The target was a pyridoxamine 5'-phosphate oxidase-like protein. Its site spanned helices, strands and loops, mixing nonpolar side chains with positively charged ones.

Target sequence: MQEVLKFLTENPTFYIATVEGNKPRVRPFGFVMEYEGKLWFCTNNQKNVYKQLRENPYFEICTASPDGRWIRLRGKAVFNSTPAAKAKALEVMPSLRKMYSVDDGIFEVFYVEDGEATFCSLTGESKTIKF

Starting antibody Fv: VH: QVQLVQSGAEVKKPGASVKVSCKASGYSSEDTLINWMRQAPGQGLEWMGWIALDTGLTKYADKFQGRVTFTLDTSISTAYMELSRLRSDDTAVYYCARAFFITFANDYWGQGTLVTVSS VL: DVVMTQSPLSLPVTLGQPASISCRSSQSLLTYRDNTFLHWYLQKPGQSPQLLIYKVSNRFSGVPDRFSGSGSGTDFTLKISRVEAEDVGVYYCMQAMYFPDTFGQGTKLEIK

Predicted structure:
Amino acid sequence: MQEVLKFLTENPTFYIATVEGNKPRVRPFGFVMEYEGKLWFCTNNQKNVYKQLRENPYFEICTASPDGRWIRLRGKAVFNSTPAAKAKALEVMPSLRKMYSVDDGIFEVFYVEDGEATFCSLTGESKTIKF
Amino acid sequence: QVQLVQSGAEVKKPGASVKVSCKASGYSSEDTLINWMRQAPGQGLEWMGWIALDTGLTKYADKFQGRVTFTLDTSISTAYMELSRLRSDDTAVYYCARAFFITFANDYWGQGTLVTVSS
Amino acid sequence: DVVMTQSPLSLPVTLGQPASISCRSSQSLLTYRDNTFLHWYLQKPGQSPQLLIYKVSNRFSGVPDRFSGSGSGTDFTLKISRVEAEDVGVYYCMQAMYFPDTFGQGTKLEIK
């Protein structure tokens, strides 16, 4: 899990794919943290990505580093927007306070369940981590 | 191609309100916002706040809180900025600009709307 | 509020010569795990502002490679390697890291 956190932190624009009905959807994300032994992301409960993940919680994240490596992270999103988890997210990434607060009724955080990350490179090496 | 087209110049008296429109074309509203800025004659840029195009969420700079309202008409892809209780020091060119939440960089700007407040 | 201080406020430059504009923030824009949302804009005479550089050092689409940005923490710099006539205007830095978004005062670049 720490290697996943490191890669996503070092490549801070990463893309999350979700499903709407039978159609794929994708958009950029920029937040990731470790909290209580889990990997967490955030969103806004008025956005399409939130609605899509509530209907079908399975997702995949992809991003690449400039040196030709990339990650594919898949898992199940579990929303658990406790005040403590939201407060930690705002502490980790203070710029989120431009949009969100703990008690705004809008800010949502979720962690990954059954996470599987594959690290790939142009040389053909790959490595898979489950968590 | 993204294009933001604003409504025309306005002349108002002190105490009145003004509503400036900003029509966005050529792009999806998801993950985007409209920033509003103003520029008094011969002065620099001042940020007023933003509205999220996909959700309608707003944030206002403290200086304008209580006097400014941002709204959307999604059926015509148009954002609005309404400033009330106008004073002579509200005379400025008002700009809308698009940004993405991942950078908050204003990549495309409207042409500006001059609002003149005088008796 | 984060105060953005530009220097110089007026910058006369000979055509073909380099130019450098400083932008200093009243508090650090460096955060762990965050991008630094420090952006540069040019407002040419009679025009709306246009994005030049986003996130300190990334040139926006269509911006010539003679423009570059650098810096971290509280100190940021916009450089023009060879000033051209079309570069005349007012340059603004802006921080979008902390609420509220704030601009520098502007630097007026002129050909002397």

All structures and binding outcomes here came from computation, not from experiment. Binder residues carry H: for the heavy chain or L: for the light chain, and target residues have no prefix. Numbering runs sequentially along each chain, following no antibody scheme.

In the starting model, H:W50, H:K59, H:F101 and H:F104 gathered around target M99. Its neighbour K98 formed a salt bridge with L:D101 and a hydrogen bond with the backbone of L:A96. Elsewhere, H:D31 and H:D54 paired with K47, and H:I102 rested on P28.

The first candidate, L:D101E, lengthened the CDR-L3 acid that paired with K98. The predicted consequence for complex formation was a large loss, and the starting design was kept. The model could not place this variant reliably, so no new contacts could be read. Since the charge was unchanged, the salt bridge may have depended on aspartate's shorter reach.

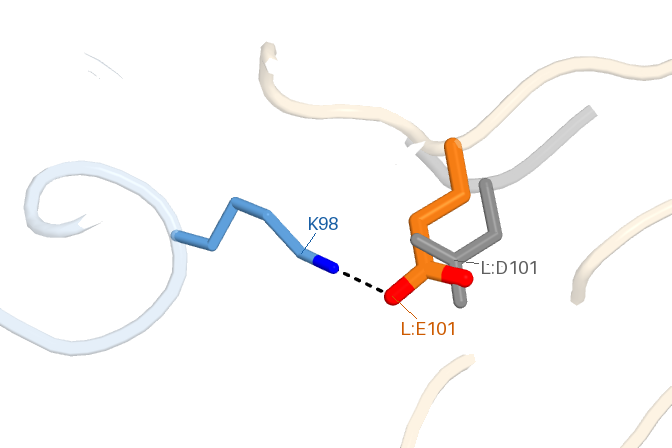
L:D101E beside K98, with the old side chain in gray, the new one in orange and the target residue in blue. Only one of the repeated predictions is pictured each time, with dashes for its possible hydrogen bonds; the text goes by what most predictions agree on, which may be fewer bonds.

H:I102L exchanged the CDR-H3 isoleucine on P28 for its isomer. The computed binding outlook was positive, and this became the best design so far. Leucine kept P28 and also reached T13 and F29. Moving the branch one carbon farther from the backbone probably let the same nonpolar volume fit this patch more closely.

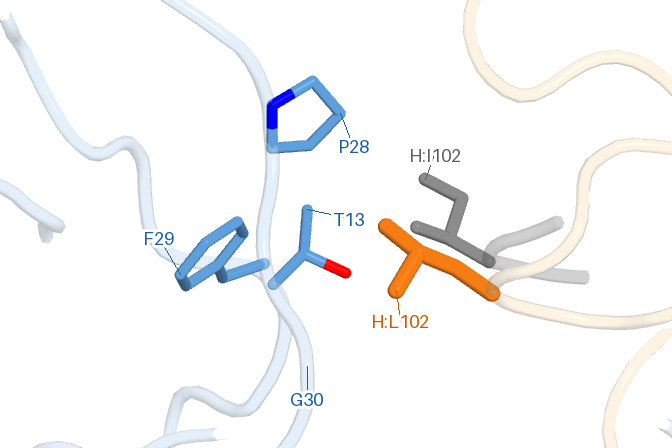
H:I102L with target T13, P28, F29 and G30.

H:F101Q and H:F104R together replaced two CDR-H3 rings that lay against M99, with H:F104 also touching K98. With these swaps the complex was expected to form less readily, and neither was kept. Glutamine still touched M99, while arginine turned to S95 and hydrogen-bonded to its side chain and backbone. L:M97 also settled on S95, but L:A96 lost its bond to K98. The new polar contacts may have been poor compensation for aromatic packing, though neither swap could be blamed alone.

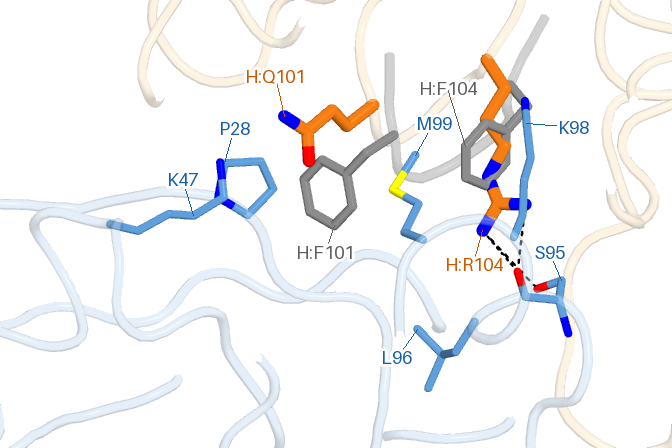
H:F101Q and H:F104R among target P28, K47, S95, L96, K98 and M99.

L:R33F replaced a CDR-L1 arginine that, in the best design so far, touched T9, V32 and V92 and hydrogen-bonded to the V32 backbone. The modelled effect on complex formation was a loss, so arginine stayed. Phenylalanine lay against T9 and M93 but gave up V32 and V92. Its ring cannot donate a hydrogen bond, which plausibly contributed.

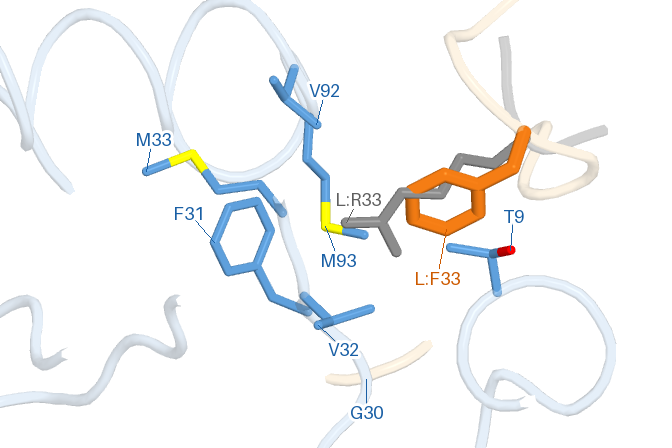
L:R33F near target T9, V32, V92 and M93.

H:L102W put a large aromatic group where leucine touched T13, P28 and F29. The predicted outlook for binding was negative, and leucine was retained. Tryptophan held only P28, although H:F101 gained a contact with target Y100. The rigid indole probably could not settle where leucine had, so the larger side chain covered less of the patch.

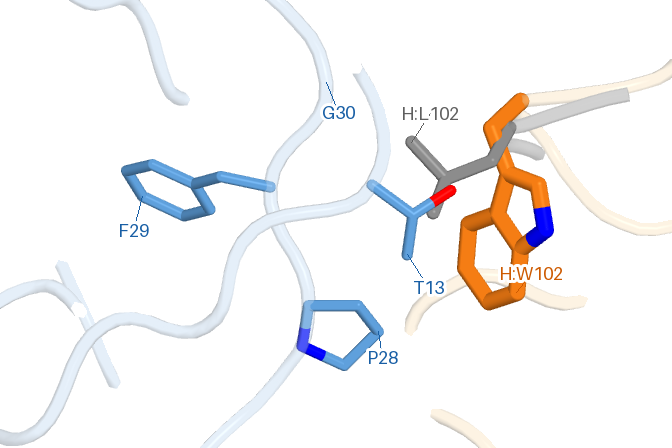
H:L102W with target T13, P28, F29 and G30.

H:D54G removed the CDR-H2 side chain that formed a salt bridge with K47. The complex was predicted to form about as readily, and the swap was not carried forward. Glycine made no lasting contact, while H:E30 picked up N48. The bridge may have been worth little because H:D31 could still pair with K47, or the new contact may have offset its loss.

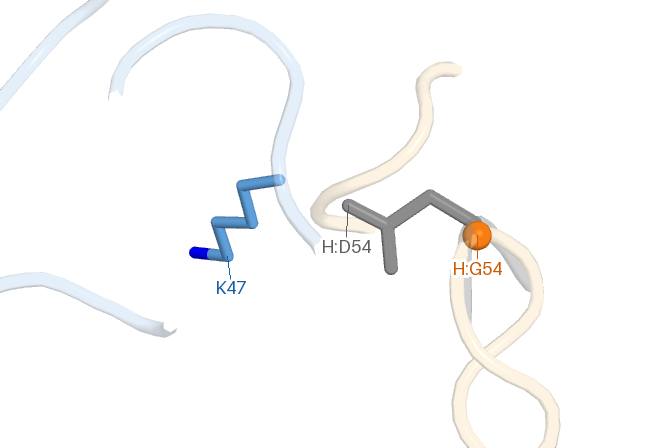
H:D54G beside target K47.

H:F101I traded one of the rings on M99 for a branched aliphatic side chain. The computed consequence for complex formation was essentially no difference, and phenylalanine stayed. Isoleucine also lay against M99, suggesting that nonpolar contact mattered more here than aromaticity.

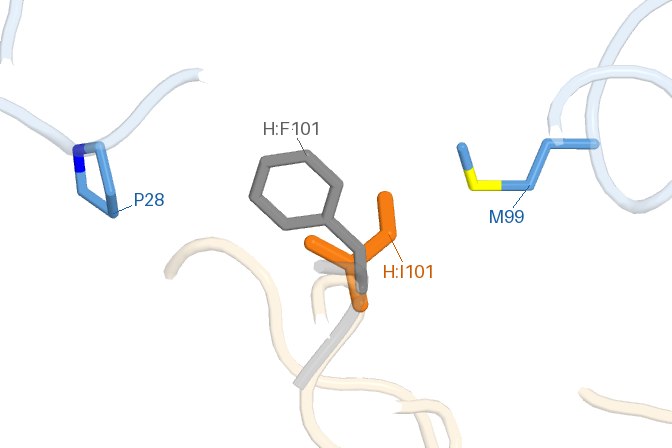
H:F101I with target P28 and M99.

H:F104Y added a hydroxyl to the ring resting on K98 and M99. The modelled binding outlook was about neutral, leaving the best design so far unchanged. Tyrosine kept the same partners, so the ring probably did the work while the hydroxyl was merely tolerated.

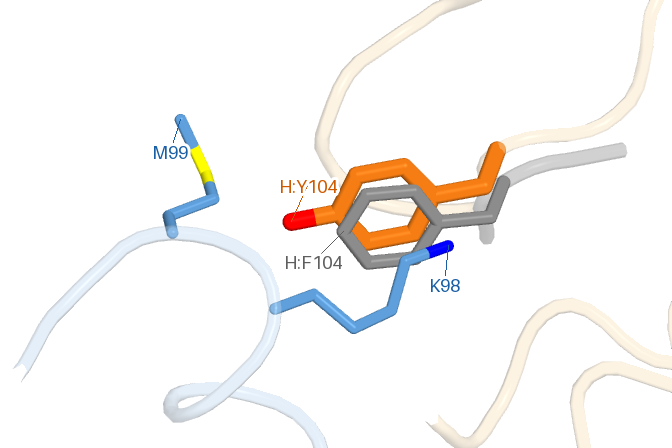
H:F104Y with target K98 and M99.

The next candidate combined H:K59L, at a CDR-H2 lysine lying against M99, with L:M97Q, at a CDR-L3 methionine that only grazed P94, S95 and K98. Its complex was expected to form far less readily, and both swaps were dropped. No dependable binding arrangement emerged, so contacts could not explain the result or assign it to either swap.

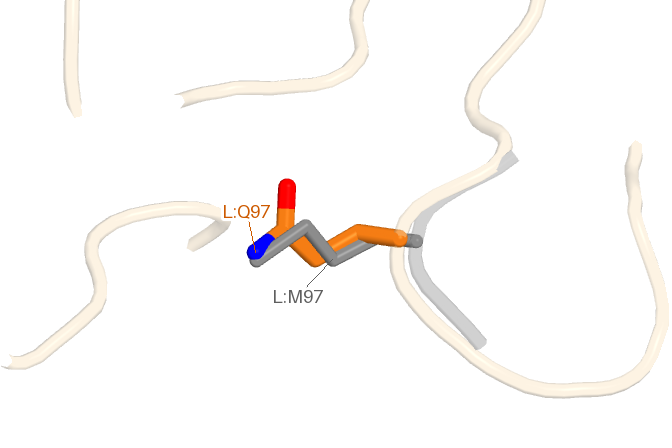
L:M97Q, with no target residue near enough to be drawn.

H:L57I and H:L102Q changed two leucines, the first touching I106 and the second T13, P28 and F29. The predicted effect on complex formation was a loss, and both leucines stayed. Isoleucine kept I106 and added Q46, but glutamine found no stable partner, and L:F37 came away from S95. A polar amide on the largely nonpolar P28 patch seemed the likelier cause, though the pairing left that unproven.

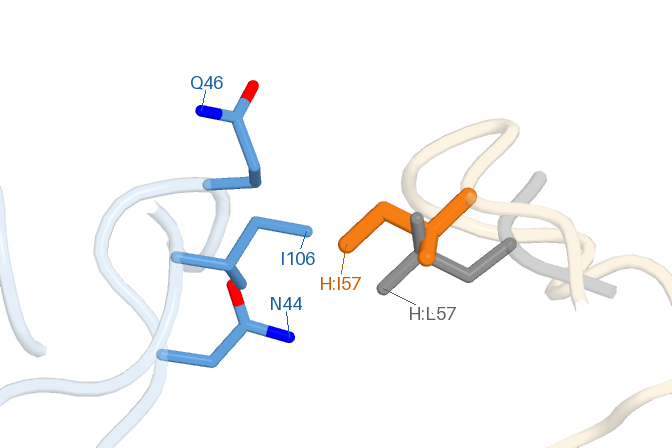
H:L57I near target N44, Q46 and I106.

H:L57T, made alone, replaced the CDR-H2 leucine on I106 with a smaller, polar residue. Its computed binding outlook was negative, and it was set aside. Threonine hydrogen-bonded to Q46 but no longer reached I106. Polar groups must shed water to pair, so the new bond probably did not repay the lost hydrophobic contact.

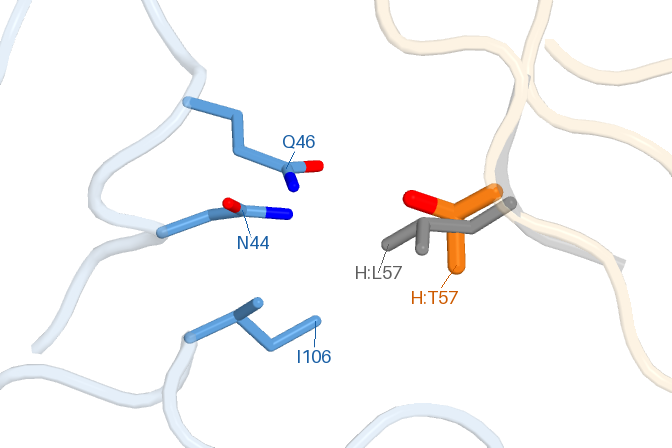
H:L57T near target N44, Q46 and I106.

L:Y32P put proline in place of the CDR-L1 tyrosine that leaned on V92. With this swap the complex was predicted to form more readily, and it joined H:I102L in the best design so far. Proline made no consistent target contact in this model, so contacts did not explain the gain. Its constrained backbone may have favored a useful loop shape.

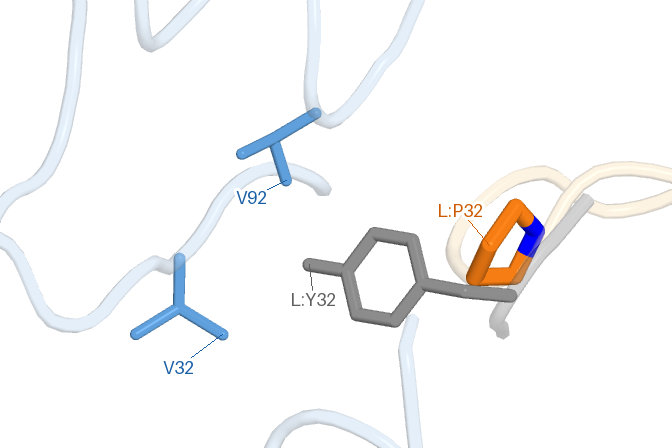
L:Y32P with target V32 and V92.

L:A96E added an acid at the CDR-L3 position whose backbone hydrogen-bonded to K98. The modelled consequence for complex formation was a large loss, and alanine stayed. Glutamate did lie against K98 and form a salt bridge, but the binder shifted on the target. H:W50 gained K98, while H:L57 lost I106 and the Q46 contact it had by then acquired, and H:K59 lost M99. Making room for the longer side chain apparently cost more than the charge pair returned.

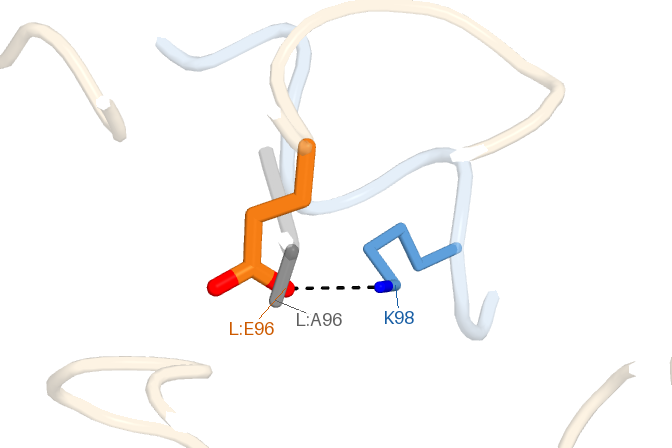
L:A96E beside target K98.

H:F101R replaced a ring on M99 with a long, positively charged side chain. The predicted binding outlook was negative, and the swap was discarded. Arginine still touched M99 but brought its charge close to K47, and H:L57 lost Q46. Since isoleucine had been tolerated here, repulsion was a likelier explanation than the missing ring.

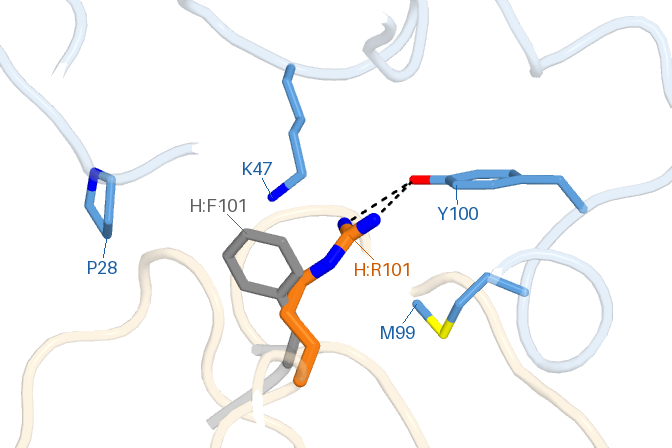
H:F101R among target P28, K47, M99 and Y100.

H:T55D and L:R33Y changed a CDR-H2 threonine resting on Q46 and the arginine that touched V92 and bonded to the V32 backbone. The complex was expected to form far less readily, so neither was kept. Aspartate held Q46 and hydrogen-bonded to N44, and tyrosine spread over L5, T9, M33 and V92. However, the V32 bond disappeared, and H:L57 lost Q46. This echoed L:R33F, although the added acid could also have contributed.

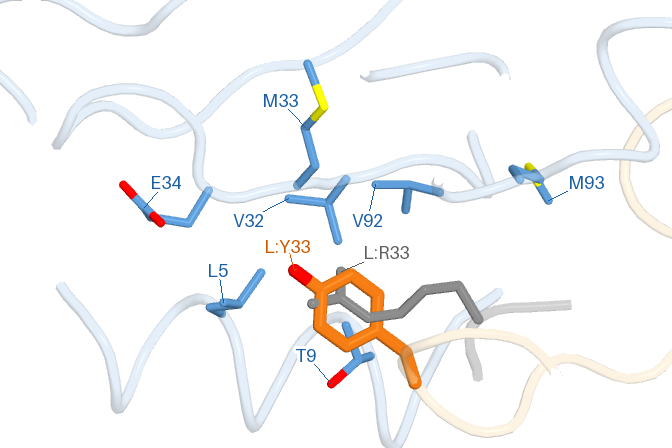
L:R33Y near target L5, T9, V32, M33 and V92.

H:D31G and L:F99G removed the CDR-H1 acid paired with K47 and a CDR-L3 ring that only brushed K98. The computed effect on complex formation was a gain, and both entered the best design so far. The glycines made only glancing contact with those lysines, while H:E30 came to rest on R27. Extra room or backbone freedom may have let the loops settle, but neither swap was tested alone.

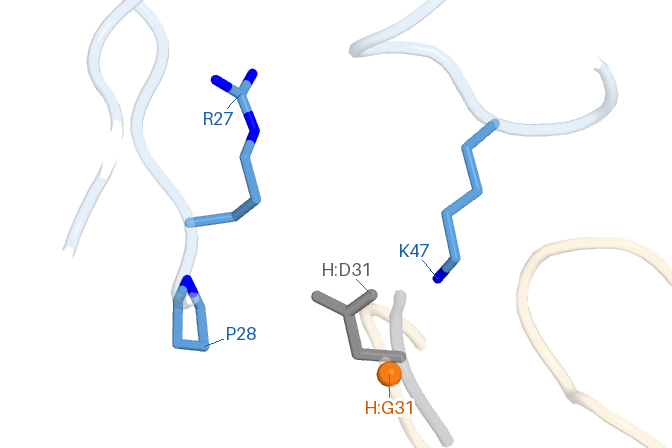
H:D31G with target R27, P28 and K47.

That candidate was the best overall. It carried H:D31G, H:I102L, L:Y32P and L:F99G, and its predicted binding was far better than that of the start, with a confidently modelled interface.

Final design: VH: QVQLVQSGAEVKKPGASVKVSCKASGYSSEGTLINWMRQAPGQGLEWMGWIALDTGLTKYADKFQGRVTFTLDTSISTAYMELSRLRSDDTAVYYCARAFFLTFANDYWGQGTLVTVSS VL: DVVMTQSPLSLPVTLGQPASISCRSSQSLLTPRDNTFLHWYLQKPGQSPQLLIYKVSNRFSGVPDRFSGSGSGTDFTLKISRVEAEDVGVYYCMQAMYGPDTFGQGTKLEIK

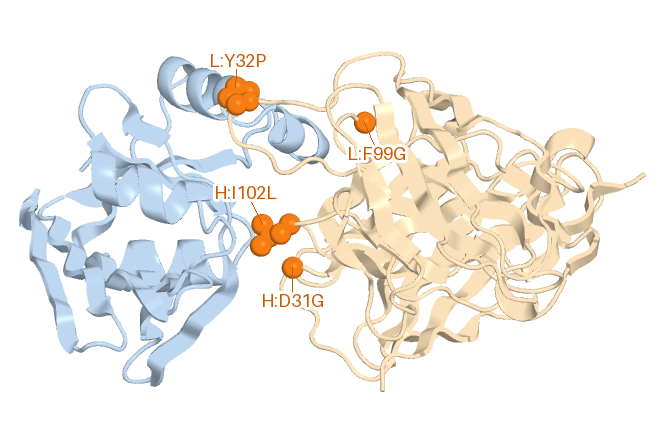
The whole final complex, with the target in pale blue, the binder in pale orange and the side chains that differ from the start as orange spheres.

Taken together, the predictions favored a binder centred on the target's helical K98 and M99. M99 was surrounded by H:W50, H:K59, a nonpolar residue at H:101 (phenylalanine or isoleucine) and an aromatic one at H:104 (phenylalanine or tyrosine). K98 was best met by a short acid at L:101 and the backbone of a small residue at L:96. Leucine was preferred both at H:102, against the patch of T13, P28 and F29, and at H:57, against I106. In CDR-L1 the predictions favored proline at L:32 and arginine at L:33, both of which touched V92 in the final model, while L:D34 hydrogen-bonded to S95. Glycines at H:31 and L:99 were favored as a pair, and either salt bridge to K47 appeared dispensable while the other acid remained.

The predictions argued against longer acids around K98, positive charge near K47, aromatic rings at L:33, a bulky ring at H:102, and polar replacements for the leucines. They also disfavored H:K59L combined with L:M97Q. New hydrogen bonds and salt bridges did not improve predicted binding when they came at the expense of existing nonpolar packing.